Engineer: The target is gamma-aminobutyric acid receptor-associated protein-like 2: GRTQVAGGGGPGAREPAHGQARPSVRCVSPTEHRCVESAKIRAKYPDRVPVIVEKVSGSQIVDIDKRKYLVPSDITVAQFMWIIRKRIQLPSEKAIFLFVDKTVPQSSLTMGQLYEKEKDEDGFLYVAYSGENTFGF

The starting nanobody, numbered sequentially along its chain, is: QLQLVESGGGLVQAGGSLRLSCTASGSTVRMGWFRQGPGKEREFVASIFVYDDSTYYADSVKGRFTISRDNAKNTLYLQMNSLKSEDTAVYYCAAIDLDSPYFVWDHWGKGTRVTVSS

The predicted pose of the binder on its target:
Amino acid sequence: GRTQVAGGGGPGAREPAHGQARPSVRCVSPTEHRCVESAKIRAKYPDRVPVIVEKVSGSQIVDIDKRKYLVPSDITVAQFMWIIRKRIQLPSEKAIFLFVDKTVPQSSLTMGQLYEKEKDEDGFLYVAYSGENTFGF
Amino acid sequence: QLQLVESGGGLVQAGGSLRLSCTASGSTVRMGWFRQGPGKEREFVASIFVYDDSTYYADSVKGRFTISRDNAKNTLYLQMNSLKSEDTAVYYCAAIDLDSPYFVWDHWGKGTRVTVSS
């Protein structure tokens, strides 16, 4: 059976199912298009990987204004951190830390390598950022 | 709008050298060179990442062409050595915008023509 959320809130606040096993079917809800979106992106831009960037809950760092990115697969995690710093206009003296599944990825990995290892079942790589070197606490 | 202005194209004999320049009017994440030869599709030549000057080259130009950047002048260069007739093309400067979440080549110059005679 399919569960539908009754309309009445703001735009859908769909959270990806991190760490949960899901059936390997395409998204069946009209409000959930991430499986289709990631497949379309990969077909049109094979040298890019789709990434969602979100702030670690409770971190004091500035929020990012755009969360969905098509990241060139050949850039490193370090290069992507620099892009995020520039996007949120983070001063050079302030730290930023990136996490995937609560783990700090090796900064020399390419984003393509990270994507293949850590992508979600919906085809997106979820990257969290924080101003603290510990996850979410 | 980000503006890209190329210069340095011209006529050169095979085996010769030429240096292309491209001045950008604003901030970029990545800059690069593409080219379009007669009757061909536009193809990638080389790119450079602004953060660390990491460079990438098409196989057809590797070892012969060198991409570089002058950060103070916001200028991209392509040094082309050992030129061949198949390098004849219009060369386009391109850039990826700092504000674009899709990191696609959205900004293009008008191109500078390079003709390599045998």

Analyst: All structures and all gains, losses and ties here are computed, not measured.

Engineer: Following F49T/Y51F/F103L, how does the binder compare with the start?

Analyst: It is predicted to bind far better and becomes the reference. Binder L103 gives up phenylalanine's packing on target Y69 and I83 but adds a backbone hydrogen bond with L70, perhaps because a smaller side chain lets the chains approach. F51 adds target A78, while T49 loses the old ring's broad packing and only grazes Q79. No single substitution can take the credit.

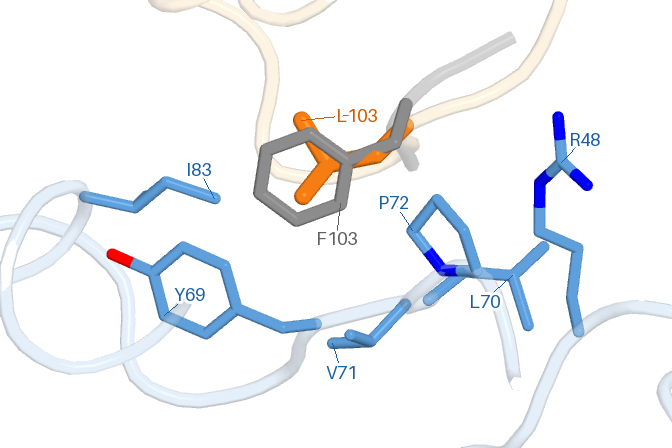
F103L beside target R48, L70 and V71, with the old side chain gray, the new orange and target residues blue. Only one of the repeated predictions is pictured each time, with dashes for its possible hydrogen bonds; some don't hold up in repeat predictions, and the text doesn't count them.

Engineer: I need a binder at least as good as the reference. Does L98D/D99W/L103Y clear that bar?

Analyst: No, it is predicted to fall far short, with no reliable pose. Binder L98 packs against target I83 and K86 in the reference, a role aspartate probably fills poorly. The new rings may also crowd backbone bonds to target R87 and L70.

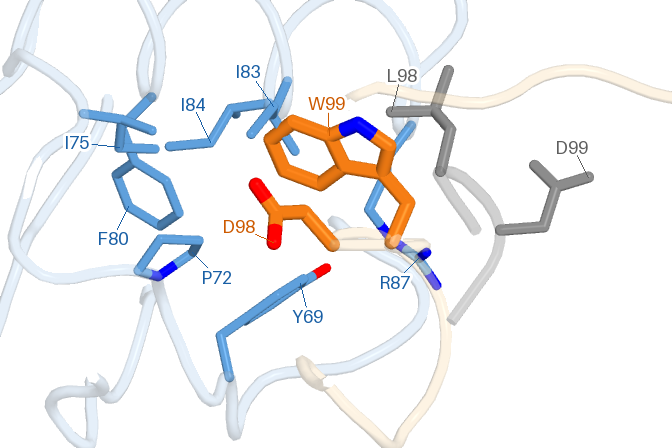
D99W and L98D, overlaid on the reference pose, near target I83 and R87.

Engineer: Would V29I/T49F/D106G disrupt binding?

Analyst: Yes, predicted binding drops sharply. Binder I29 and F49 both gain packing on target W82, and position 106 has no lasting contact either way. However, binder L103 loses its backbone bond with target L70, so the added bulk may shift the binder off that pairing.

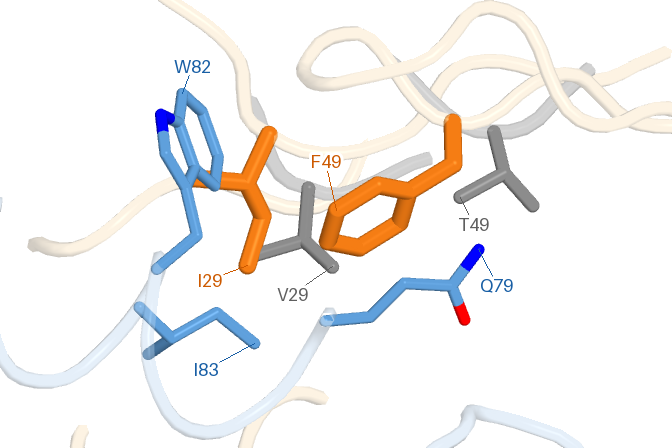
T49F and V29I with target Q79, W82 and I83.

Engineer: How does V29I/T49F/L98I compare with the reference?

Analyst: It is predicted to bind far worse. Binder I29 again reaches target W82, but I98 keeps only K86, losing I83 and the backbone bond to R87. The pose shifts, and the bond between binder L103 and target L70 disappears again.

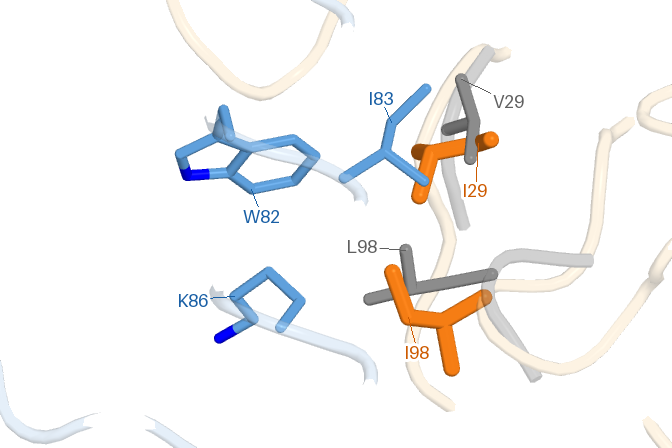
L98I and V29I with target W82, I83 and K86.

Engineer: Is D99N/P101T/Y102I at least as good as the reference?

Analyst: Yes, it roughly matches it in the predictions, though it is not carried forward. Binder N99 keeps the bond to target R87, T101 keeps proline's contacts with target K66, Y69 and L70, and I102 still rests on target L70. These hydrogen bonds use the binder's backbone, which may explain the tolerance.

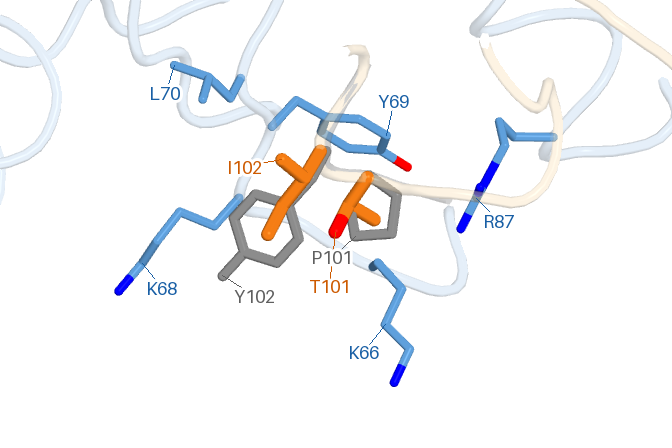
P101T and Y102I with target K66, Y69 and L70.

Engineer: Would L98V/P101M/V104Y disrupt binding?

Analyst: Yes, severe disruption is predicted, and no dependable pose emerges. All three original binder residues provide packing: L98 on target I83 and K86, P101 on K66 and Y69, and V104 on Y45 and R48. Valine may be too short, or methionine and tyrosine too large.

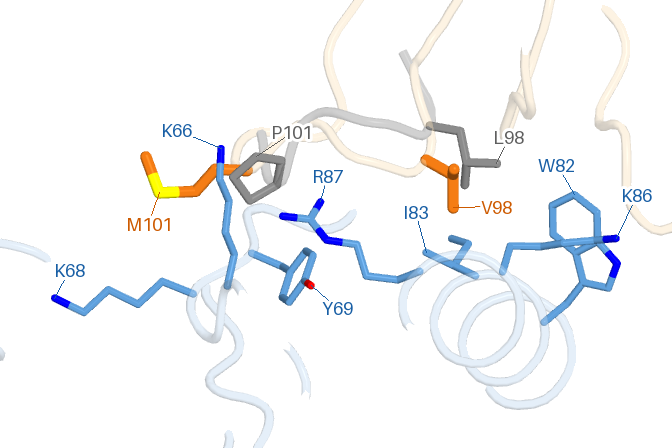
P101M and L98V with target K66, Y69, I83 and K86.

Engineer: Following T49F/F51Y/D99N, how does the binder compare?

Analyst: Its predicted binding is far worse. Binder F49 regains packing on target I75, Q79, W82 and I83, but Y51 loses target A78 and N99 hardly reaches target R87. Since D99N is tolerated in the fifth trial, the two restored rings are the likelier cause.

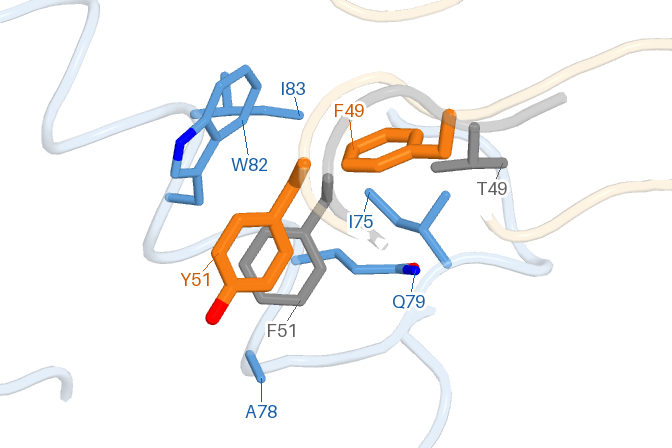
F51Y and T49F with target I75, A78, Q79 and W82.

Engineer: Does R30H/P101L/V104Y meet the bar set by the reference?

Analyst: No, it is predicted to fall well below it and cannot be placed reliably. Binder R30 forms a salt bridge with target D74 that the shorter, mostly neutral histidine is unlikely to keep. The larger residues at binder 101 and 104 could also contribute.

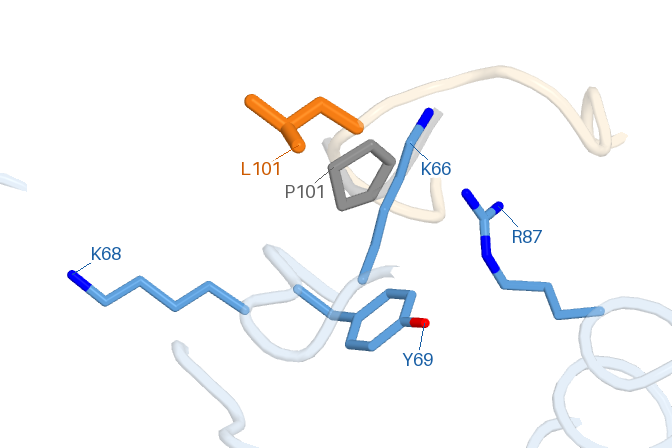
P101L with target K66, K68 and Y69.

Engineer: Would S54R/D99Y/V104D harm binding?

Analyst: Yes, the predicted loss is large, with no trustworthy pose. Aspartate might seem suited to target R48, but it removes binder V104's nonpolar packing there and on target Y45. Binder R54 and Y99 also add bulk near target Q79 and R87, so the cause stays open.

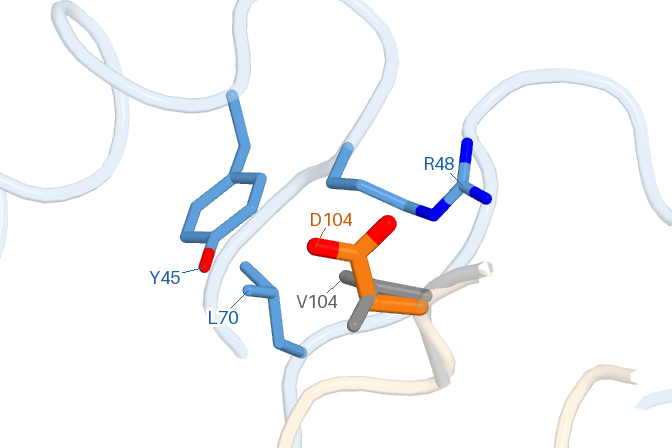
V104D, overlaid on the reference pose, near target Y45, R48 and L70.

Engineer: Where does F51T/S54I/S100E stand against the reference?

Analyst: It is expected to bind far worse, and its pose is uncertain. Binder F51 covers target A78, Q79 and W82, a surface threonine probably cannot span. Binder S54 and S100 only brush the target, though their replacements may matter too.

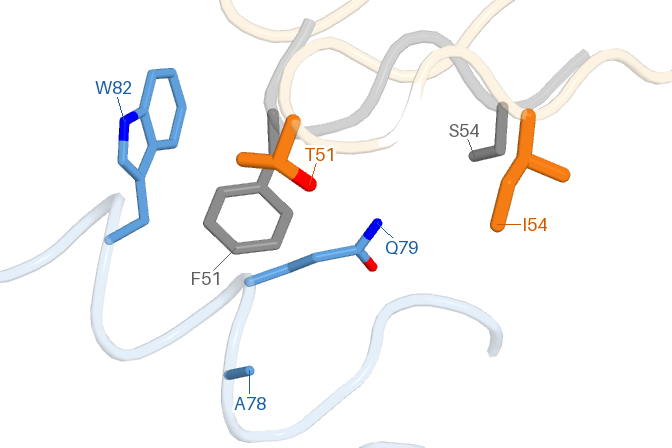
F51T and S54I, overlaid on the reference pose, near target A78, Q79 and W82.

Engineer: Does T28F/T49N/W105Q at least equal the reference?

Analyst: No, it is predicted to fall far short, without a settled pose. The original binder residues only skim target W82, Q79 and R48, respectively, so the contacts do not explain this loss.

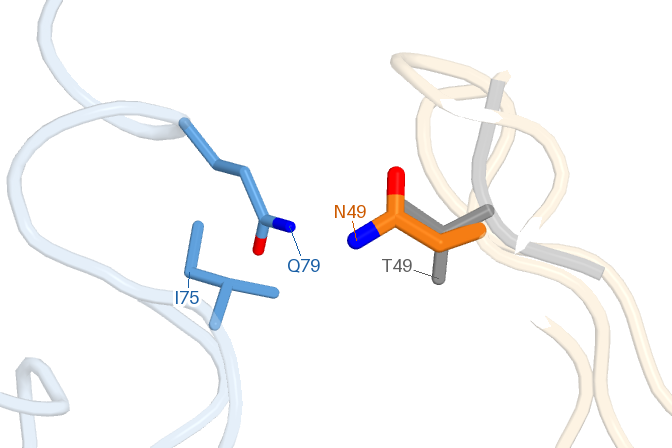
T49N with target I75 and Q79.

Engineer: Would V29F/P101S/W105D disrupt binding?

Analyst: Yes, modelled binding suffers badly, and no clear pose emerges. Phenylalanine may not fit where binder V29 meets target I83, and serine offers less packing than proline or threonine against target K66 and Y69. Binder W105 hardly contacts the target but might support its own loop.

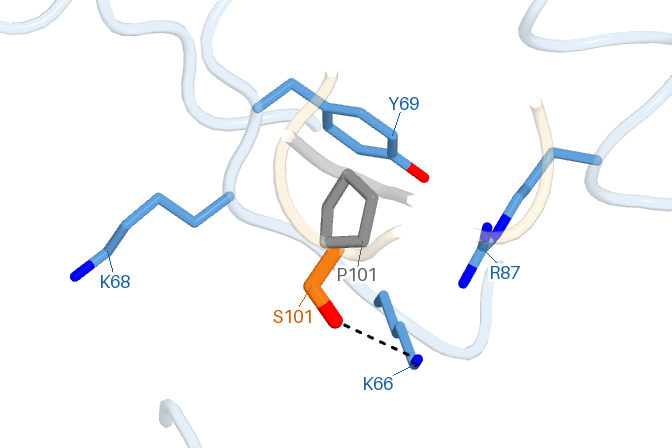
P101S with target K66, K68 and Y69.

Engineer: Following T49I/D99N/Y102I, how does the binder compare?

Analyst: It is predicted to bind better, and all three substitutions enter the reference. Binder I49 packs against target I75 and Q79, while N99 and I102 preserve their predecessors' contacts. Binder S54 gains a hydrogen bond to target Q79, and Y56 one to the backbone of target D74, although some packing on target A78 and I83 goes. The other two substitutions appear in the neutral fifth trial, which points to T49I without isolating it.

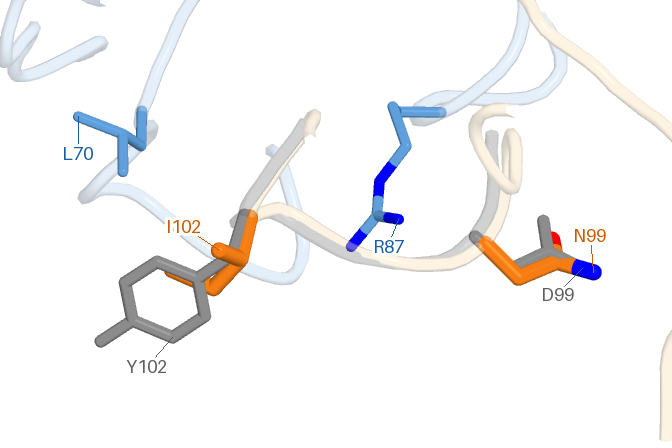
Y102I and D99N with target L70 and R87.

Engineer: Does S54R/Y56F/I102M clear this new bar?

Analyst: No, it is predicted to miss by a wide margin, with no credible pose. Binder F56 lacks the hydroxyl that presumably bonds to target D74, and arginine is probably too long to copy serine's bond to target Q79. Methionine's effect at target L70 cannot be separated out.

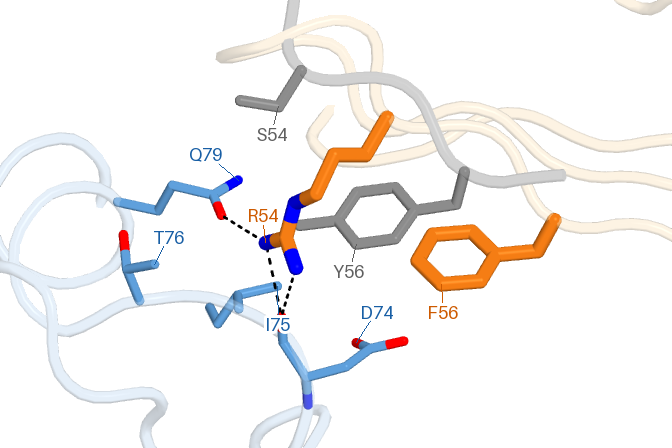
S54R and Y56F with target D74 and Q79.

Engineer: Would I49T/V104A/W105F disrupt binding?

Analyst: Yes, predicted binding is weaker, so the reference stays. Binder T49 loses packing on target I75 and Q79, A104 scarcely reaches target Y45 and R48, and position 105 remains peripheral. Binder D52 and S54 also lose their bonds to target Q79. Contacts gained with target A78, I83 and R87 apparently do not compensate.

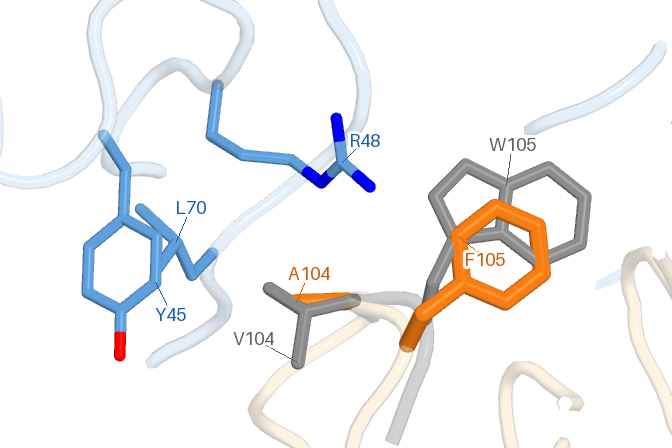
V104A and W105F with target Y45, R48 and L70.

Engineer: Which design is best overall?

Analyst: The one from the thirteenth trial, which differs from the start by F49I/Y51F/D99N/Y102I/F103L. It has a confidently modelled interface and is predicted to bind far better than the start: QLQLVESGGGLVQAGGSLRLSCTASGSTVRMGWFRQGPGKEREFVASIIVFDDSTYYADSVKGRFTISRDNAKNTLYLQMNSLKSEDTAVYYCAAIDLNSPILVWDHWGKGTRVTVSS

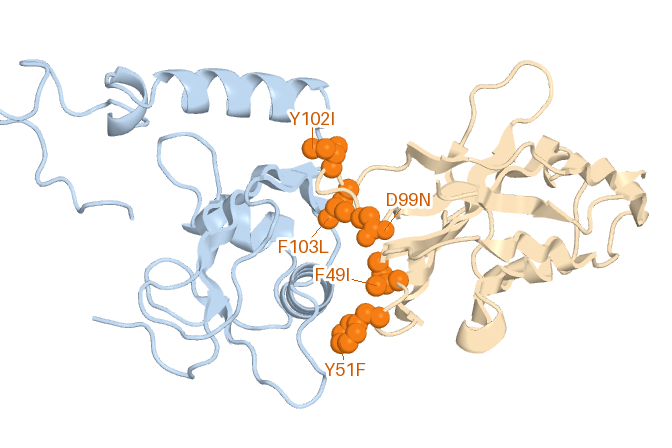
The final complex, with the target pale blue, the binder pale orange and side chains that differ from the start as orange spheres.

Engineer: What does this target want from a binder?

Analyst: The predictions favor a loop whose backbone bonds to target R48, L70 and R87, with moderately sized side chains: leucine at binder 98 and 103, proline or threonine at 101, and valine at 104. Binder 99 accepts aspartate or asparagine, and 102 tyrosine or isoleucine.

Around the target helix carrying Q79, W82 and I83, they favor nonpolar binder V29, I49, V50 and F51. Polar contacts complete the site, with binder D52 and S54 bonding to target Q79, and binder R30 and Y56 to target D74.

They disfavor variants with phenylalanine at binder 49, bulky residues at 54, 99, 101 or 104, or aspartate in place of nonpolar packing, although each of these lessons rests on substitutions made in combination.